# Editing a minibinder against an NlpE N-terminal domain-containing protein

A site that mixes aromatic and aliphatic strand residues with lysines and glutamates poses a problem of balance: a binder has to cover nonpolar surface while leaving charged groups either paired or in water. The target here, an NlpE N-terminal domain-containing protein from Flavobacterium, presented such a site to a 68-residue minibinder. All structures and binding effects below were predicted by computation, and none was measured.

Target sequence: MKKIILFLLLSVSLYAQEQVFNVQRYCIDEQPFRQGECNVAGNEYSFVFLDTQKHTVVFFLTATKMKYKIVESGVFAPDRNYTFYILENEKGQVTMRINKQHTKIEFMYPNTHIYLTVGKSTKAVHYE

Starting binder: VSRFRIVDDDDEYPAEVRGRRLTVLIVEDEETGERYLVFRDEDGRIAEDLIDLFNRPSRRARRIARRL

In silico complex, binder last:
């Protein structure tokens, strides 16, 4: 029993990964979710770096970098197709959610929602 | 490039872009103060074929992002 639990914990630890999501399109809604339309959209290279081991998210929106700590995560109850992350930095909290297919990432700021279409996530590789 | 300065960062941001292993960098145009993303390959060279994709970034998107 304890050996099985330790093995499962080791497997989860080995499975915890730093992931990189390439943003193929961003869509910014400054009047969140009223009409399902974005007033600013683009396809400039942007990225989301997710590290569940270090509990960090780094969001590059074009050349603006935003760094967050993950303070909570779980299954998004209103839509089980999403995992949510409560993110925090010096400016406050934002909710990020990612669908199971890893094709959509959404950032829900108090007065601004950002919807991302993302490409295949890749495992970040750090050479030692 | 004397006009552009790499904005130093303590962290590295490795990414795969169009099948290539690249490091994401922020550069600042010292004439305008504007910032851009560029990508450095495994040989330490800037992937110049990707620079044109960021030639005209949305200024409104940047303004919004700075407020977030």
């Amino acid at each position: 029993m304890k050996k099985i639990i330790l093995f499962l914990l080791l497997s989860v630890s080995l499975y915890a990964q730093e992931q990189v999501f390439n943003v193929q399109r961003y869509c910014i809604d400054e009047q969140p979710f009223r009409q399902g339309e974005c007033n600013v959209a683009g396809n400039e290279y942007s990225f989301v770096f997710l590290d569940t081991q270090k509990h960090t998210v780094v969001f590059f929106l074009t050349a603006t970098k935003m760094k967050y700590k993950i303070v909570e995560s779980g299954v998004f109850a209103p839509d089980r197709n999403y995992t949510f992350y409560i993110l925090e930095n010096e400016k406050g909290q934002v909710t990020m959610r990612i669908n199971k297919q890893h094709t959509k990432i959404e950032f829900m700021y108090p007065n601004t929602h950002i919807y991302l279409t993302v490409g295949k996530s890749t495992k970040a590789v750090h050479y030692e | 490039v004397s006009r552009f300065r790499i904005v130093d960062d303590d962290d590295e941001y490795p990414a795969e872009v169009r099948g290539r292993r690249l490091t994401v960098l922020i550069v600042e145009d010292e004439e305008t103060g504007e910032r851009y993303l560029v990508f450095r390959d495994e040989d330490g060279r800037i992937a110049e074929d990707l620079i044109d994709l960021f030639n005209r970034p949305s200024r409104r998107a940047r303004r919004i992002a700075r407020r977030l």

Each step compared a variant with the parent, meaning the best design up to that point. Edits were always made in the binder.

## 1. V17→L and F54→V

For predicted binding to the target, V17→L with F54→V was harmful, and the parent was kept. V17 had rested against target Y45 and F47 from strand 2, and F54 against target E44 and Y45 from a loop. The variant could not be placed reliably. Crowding by leucine or lost aromatic surface could have been responsible, but the edits were not separated.

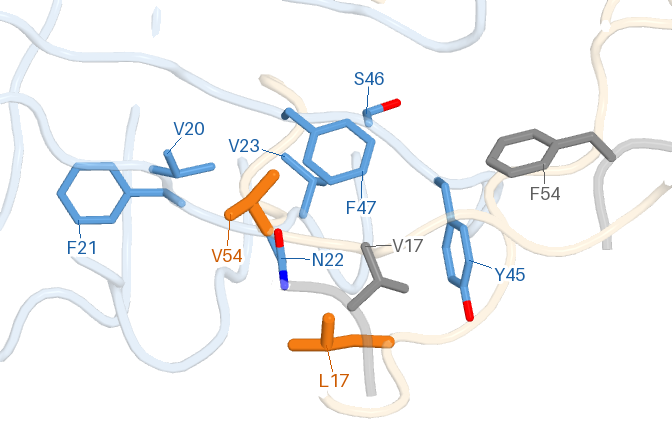
V17→L and F54→V laid onto the parent's pose, with old side chains gray, new ones orange and target residues, including Y45 and F47, blue. These views use one predicted model apiece and draw its polar contacts as dashes; only those that persist from model to model count as bonds in the text.

## 2. D11→E

D11→E versus the parent gave a large predicted advantage to the variant, which became the new parent. The loop aspartate had formed a salt bridge with target K67, which the longer glutamate only grazed. Elsewhere, binder I26 gained contact with target A63. These small shifts did not explain the size of the gain.

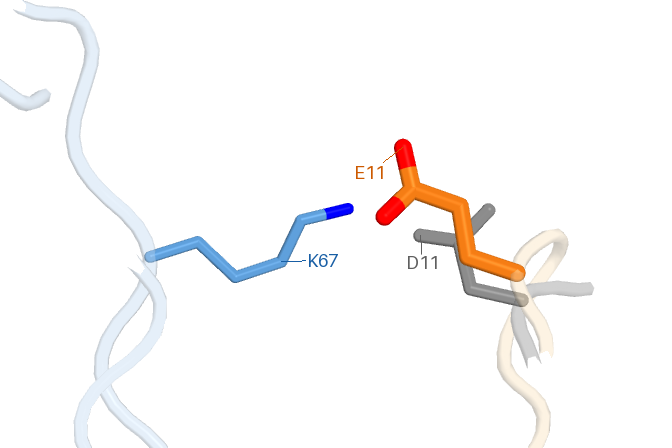
D11→E beside target K67.

## 3. L37→P

What L37→P did to modelled binding was weaken it greatly, so it was dropped. From strand 4, leucine had lain against target Y45, F47, F60 and A63; the variant had no dependable binding geometry. Proline lacks both leucine's reach and a backbone NH, so it probably disturbed the strand as well as the hydrophobic contact.

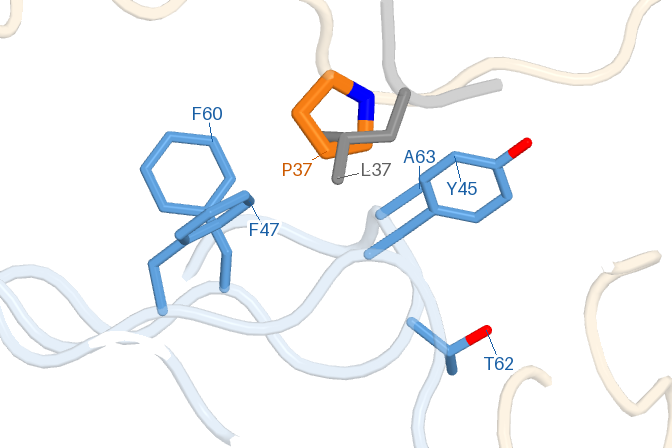
L37→P among target Y45, F47, F60, T62 and A63.

## 4. A65→W

With A65→W, predicted affinity stayed about level with the parent's, and the edit was not carried forward. The helix alanine had touched target L61 and T64, whereas tryptophan reached target Y26, I28, L61 and T62. Binder D8 and D10 picked up interactions with target K65, but binder A61 lost target Y26. There was apparently room for a large ring, without a net reward.

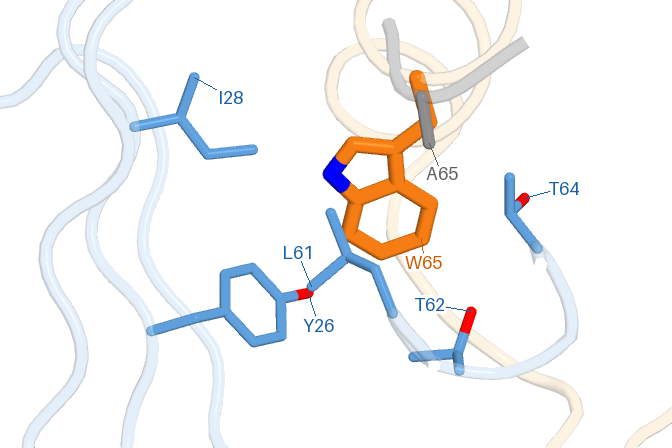
A65→W with target Y26, I28, L61, T62 and T64.

## 5. E12→L and Y13→Q

For computed binding, E12→L with Y13→Q was very harmful, and the parent stood. E12, in a loop, had only brushed target H126, while Y13 on strand 2 had nestled against target F49, V58, F60 and K65. No trustworthy complex emerged for the variant. Losing the ring seemed the likelier cause, though this pair could not establish that.

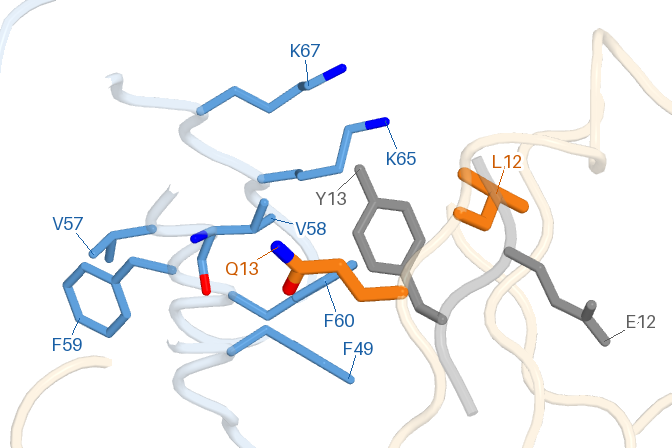
E12→L and Y13→Q laid onto the parent's pose, near target F49, V58, F60 and K65.

## 6. A15→K and R67→Y

Setting A15→K and R67→Y against the parent gave the parent a large predicted advantage, and neither was kept. A15 on strand 2 had sat against target F47, and R67 in the helix had skimmed target E30 and K91. The variant's placement was uncertain. A long, charged lysine may have fitted poorly where a methyl group met a ring, but the tyrosine could also have contributed.

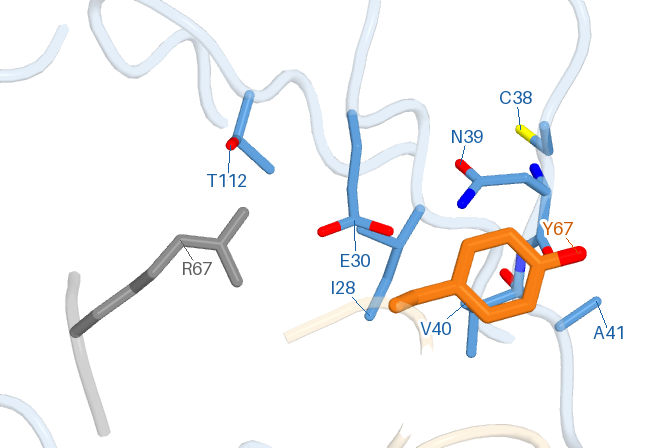
R67→Y laid onto the parent's pose, near target I28, E30, V40 and T112.

## 7. Y13→V

The predicted effect of Y13→V was to weaken binding sharply, so tyrosine stayed. Its contacts with target F49, V58, F60 and K65 gave way to a complex too uncertain to interpret. This edit isolated position 13 and suggested that hydrophobicity alone was insufficient: short, branched valine probably could not span the patch that the ring had covered.

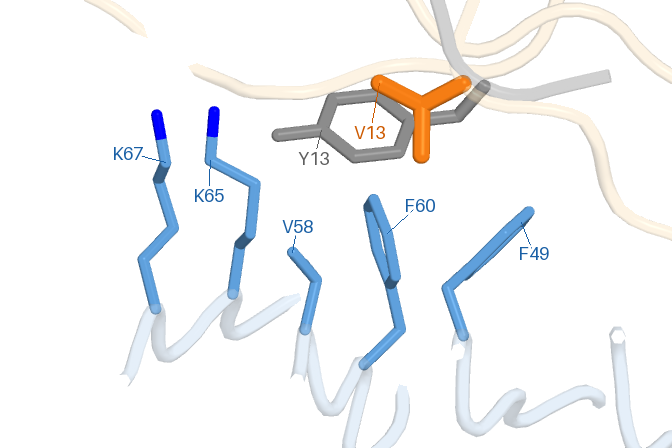
Y13→V laid onto the parent's pose, with target F49, V58, F60, K65 and K67.

## 8. L37→R and I64→V

After L37→R and I64→V, expected affinity was greatly diminished, and the parent remained. L37 had occupied the patch around target Y45, F47, F60 and A63, and helix residue I64 had met target I28 and E30. The variant found no convincing position. Burying a charge among aromatic rings was a plausible cause, although the shortening at position 64 was not tested alone.

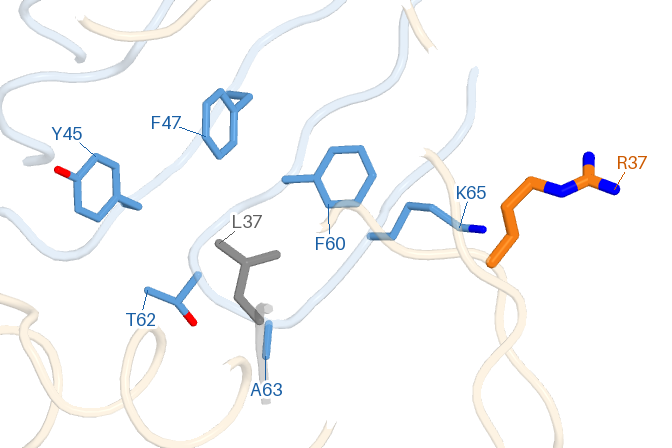
L37→R laid onto the parent's pose, among target Y45, F47, F60 and A63.

## 9. R21→M

For binding to the target, R21→M was predicted to be very harmful, and it was set aside. R21 on strand 3 had lain along target Y127 and made a backbone hydrogen bond with it. The variant's contacts could not be read with confidence. Methionine can make the same backbone bond, so the loss may have involved arginine's charge or reach.

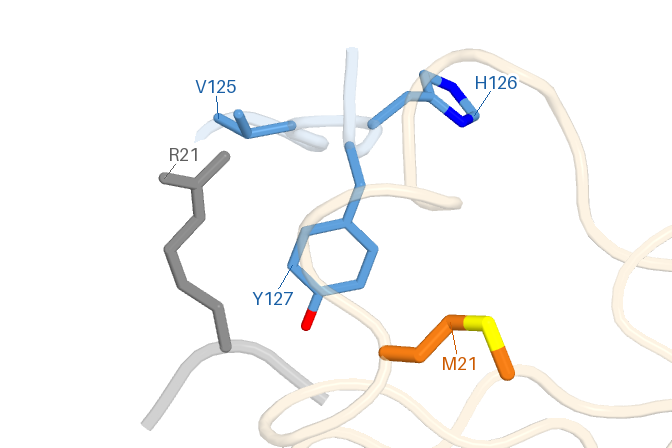
R21→M laid onto the parent's pose, beside target V125, H126 and Y127.

## 10. R35→L

R35→L versus the parent came out heavily in the parent's favor for predicted binding, and arginine was retained. Old and new side chains on strand 4 both made only glancing contact with target A63, while binder I26 lost its contact with that residue. The contacts offered little explanation for so large a drop.

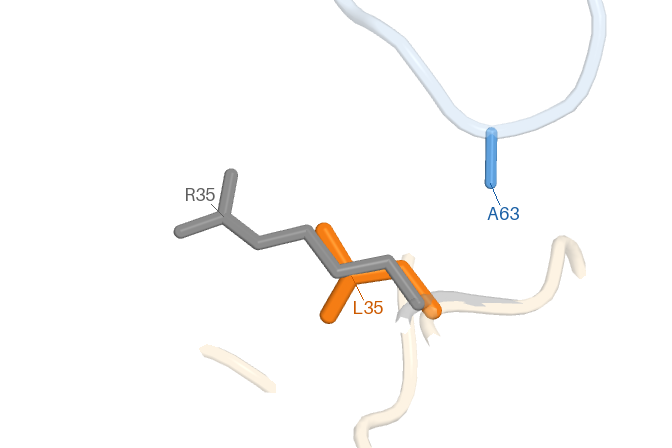
R35→L near target A63.

## 11. Y13→W and E16→Q

What Y13→W and E16→Q did to computed binding was weaken it severely; both were discarded. Tryptophan kept target F49, V58 and F60 but lost K65. On the same strand, E16 had touched target T122 and made a backbone hydrogen bond with target N22. Glutamine instead paired its backbone with target V125 and Y127 and touched H126.

Binder P14, V24 and F39 lost contacts, while binder P57 and R62 gained some. The interface seemed to have shifted, and neither edit could be blamed alone.

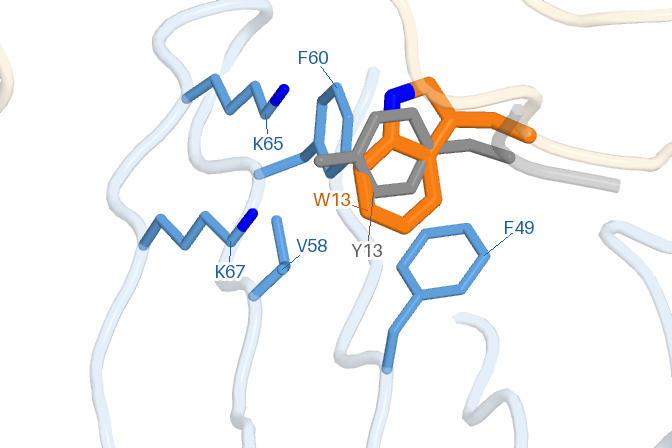
Y13→W with target F49, V58, F60, K65 and K67.

## 12. P14→E and L22→Y

With P14→E and L22→Y, predicted affinity improved, and both passed into the new parent. P14 on strand 2 had leaned on target A124, V125 and H126, whereas glutamate merely brushed target V20, F49 and V125. L22 on strand 3 had made a backbone hydrogen bond with target Y127, whereas tyrosine had no lasting contact.

Binder D8 gained a backbone hydrogen bond with target K65, while binder R21 and L37 lost packing against target Y127 and F47, respectively. Removing a proline may have helped the strand, but the contacts did not explain the gain, and neither edit was isolated.

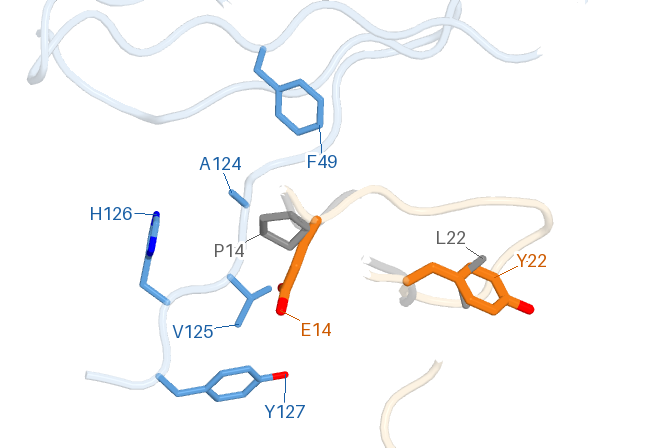
P14→E and L22→Y with target F49, A124, V125, H126 and Y127.

## 13. A15→L and L68→M

For modelled binding, A15→L with L68→M was very harmful, and the parent was unchanged. Leucine at 15 kept target F47 and added V20. At the binder's C-terminus, methionine kept target Y109 and T112 but exchanged M66 for I114.

Binder D8 gained a salt bridge with target K65, and binder L37 regained target F47. However, binder E16 lost its backbone bond with target N22, and binder V17 lost target Y45 and F47. Bulk at 15 may have lifted strand 2, though methionine's share was unknown.

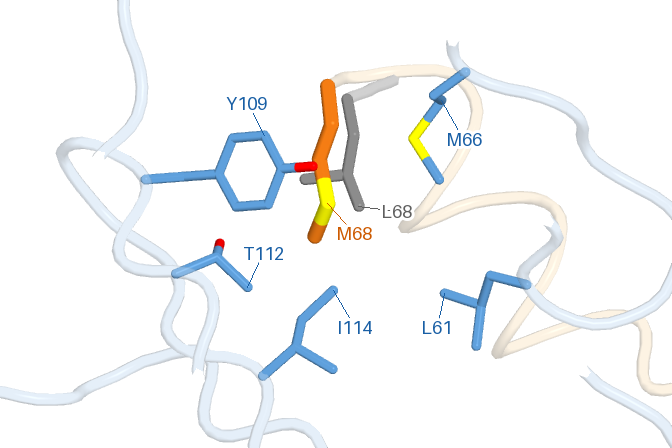
L68→M among target L61, M66, Y109, T112 and I114.

## 14. F54→K

F54→K versus the parent gave the predicted binding advantage to the variant, which was carried forward. In this parent the loop phenylalanine only grazed target E44, and lysine made no persistent target contact. A charged side chain may have suited an exposed position better than a largely unused ring, but no new interaction accounted for the gain.

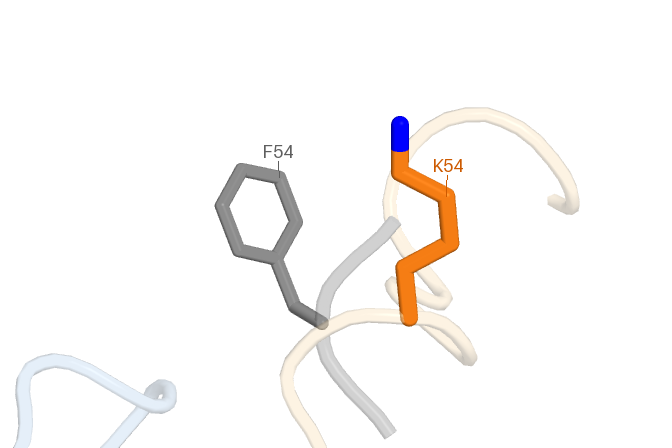
F54→K with the old binder laid onto the new pose and no target residue close enough to draw.

## 15. A15→Y

The computed effect of A15→Y was to weaken binding, so alanine stayed. Tyrosine still met target F47, but binder V17 lost that ring, and binder E16 lost its backbone bond with target N22. These losses echoed step 13, now from a single edit, supporting the inference that a large residue here displaced its strand neighbors.

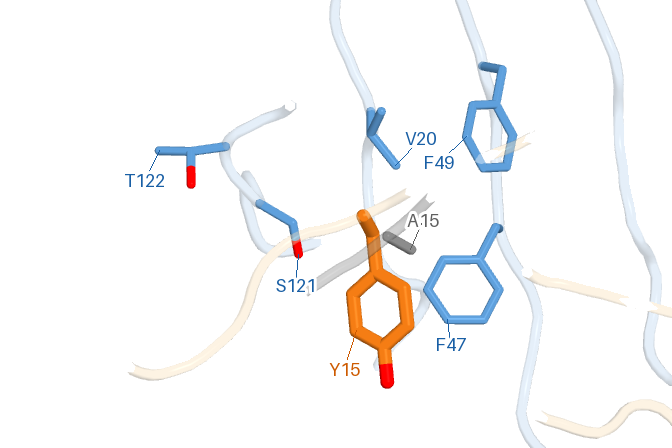
A15→Y with target V20, F47, F49, S121 and T122.

## 16. I64→S

After I64→S, predicted affinity was roughly retained, and the parent was not replaced. Isoleucine had contacted target I28, E30 and V40. Serine kept I28, gave up V40 and hydrogen-bonded to E30, while binder L68 gained target I114. The new interactions may have offset the lost nonpolar surface.

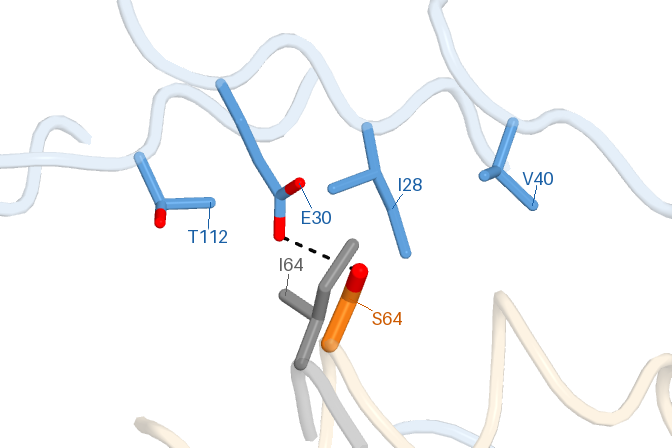
I64→S with target I28, E30, V40 and T112.

## 17. E14→R and F39→S

For expected binding, E14→R with F39→S was very harmful, and neither was adopted. Arginine settled against target V125, which glutamate had only skimmed. F39 on strand 4 had covered target Y45 and F47; serine touched and hydrogen-bonded to Y45 alone.

Binder A15 and V17 also lost target F47, and binder E16 lost its bond with target N22, although binder V24 and L37 gained target F49 and S46, respectively. Uncovering F47 plausibly mattered, but either edit could have driven the drop.

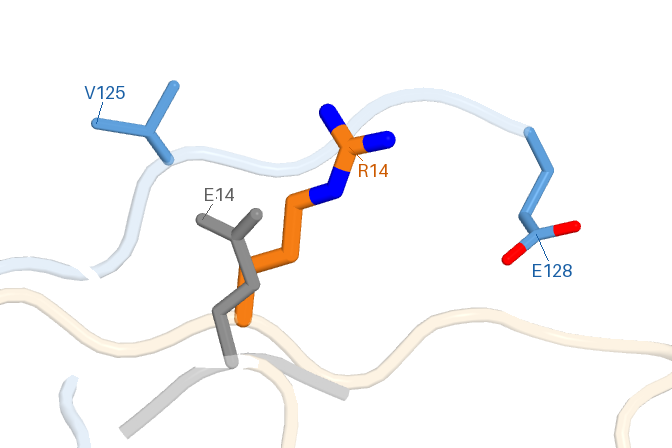
E14→R near target V125 and E128.

## 18. R18→P and R67→E

R18→P with R67→E versus the parent left the parent far ahead in predicted binding, and it was kept. Loop residue R18 had scarcely reached target Y45, while R67 had formed a salt bridge with target E30 and a hydrogen bond with target T112. No reliable arrangement was found for the variant. Repulsion between glutamates, a loop constrained by proline, or both could have been at work.

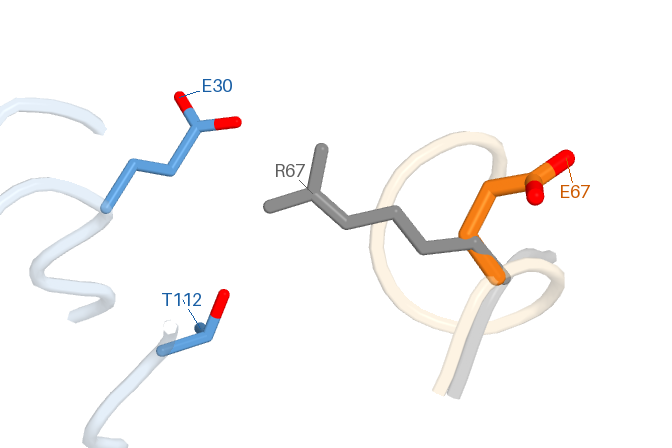
R67→E with target E30 and T112.

## The final design

The best design was the variant from step 14, carrying D11→E, P14→E, L22→Y and F54→K. Its predicted binding ranked far above that of the start, and its interface was modelled with confidence.

Final binder: VSRFRIVDDDEEYEAEVRGRRYTVLIVEDEETGERYLVFRDEDGRIAEDLIDLKNRPSRRARRIARRL

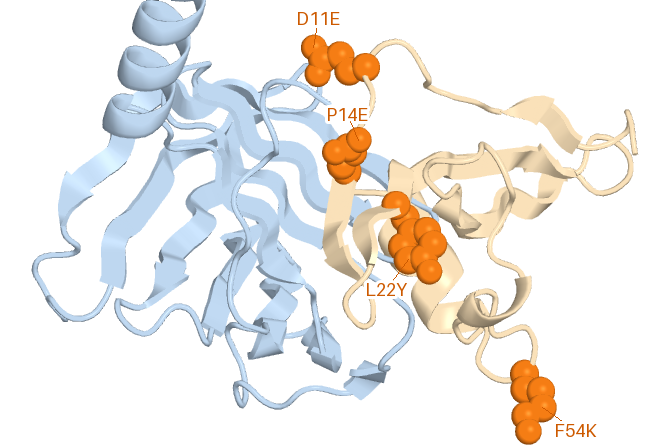
The whole final complex, with the target pale blue, the binder pale orange and side chains that differ from the start as orange spheres.

## What this target wants from a binder

The predictions favored hydrophobic cover over target Y45, F47, F49, V58 and F60, supplied by binder Y13, A15, V17, V24, I26, L37 and F39. Among the residues tried, tyrosine did best at 13, small alanine at 15 and leucine at 37. Variants that lost the backbone hydrogen bond between binder E16 and target N22 consistently fared worse.

The binder's helix added charge pairing, with R60, R63 and R67 forming salt bridges to target E30 in the final model. Nearby, binder I64, A65 and L68 met a largely nonpolar surface including target I28, L61, M66 and Y109. This region allowed some latitude, tolerating serine at 64 or tryptophan at 65.

At the binder's margins, the predictions favored glutamate at 11, lysine at 54, and glutamate at 14 together with tyrosine at 22, although none made a firm target contact. They also favored keeping arginine at 35 and at 21, the latter paired with target E128 in the final model. They disfavored valine at 13, bulk at 15 and proline at 37. On the weaker evidence of paired edits, they also argued against charge at 15 or 37, a small polar residue at 39 and an acid at 67 facing target E30.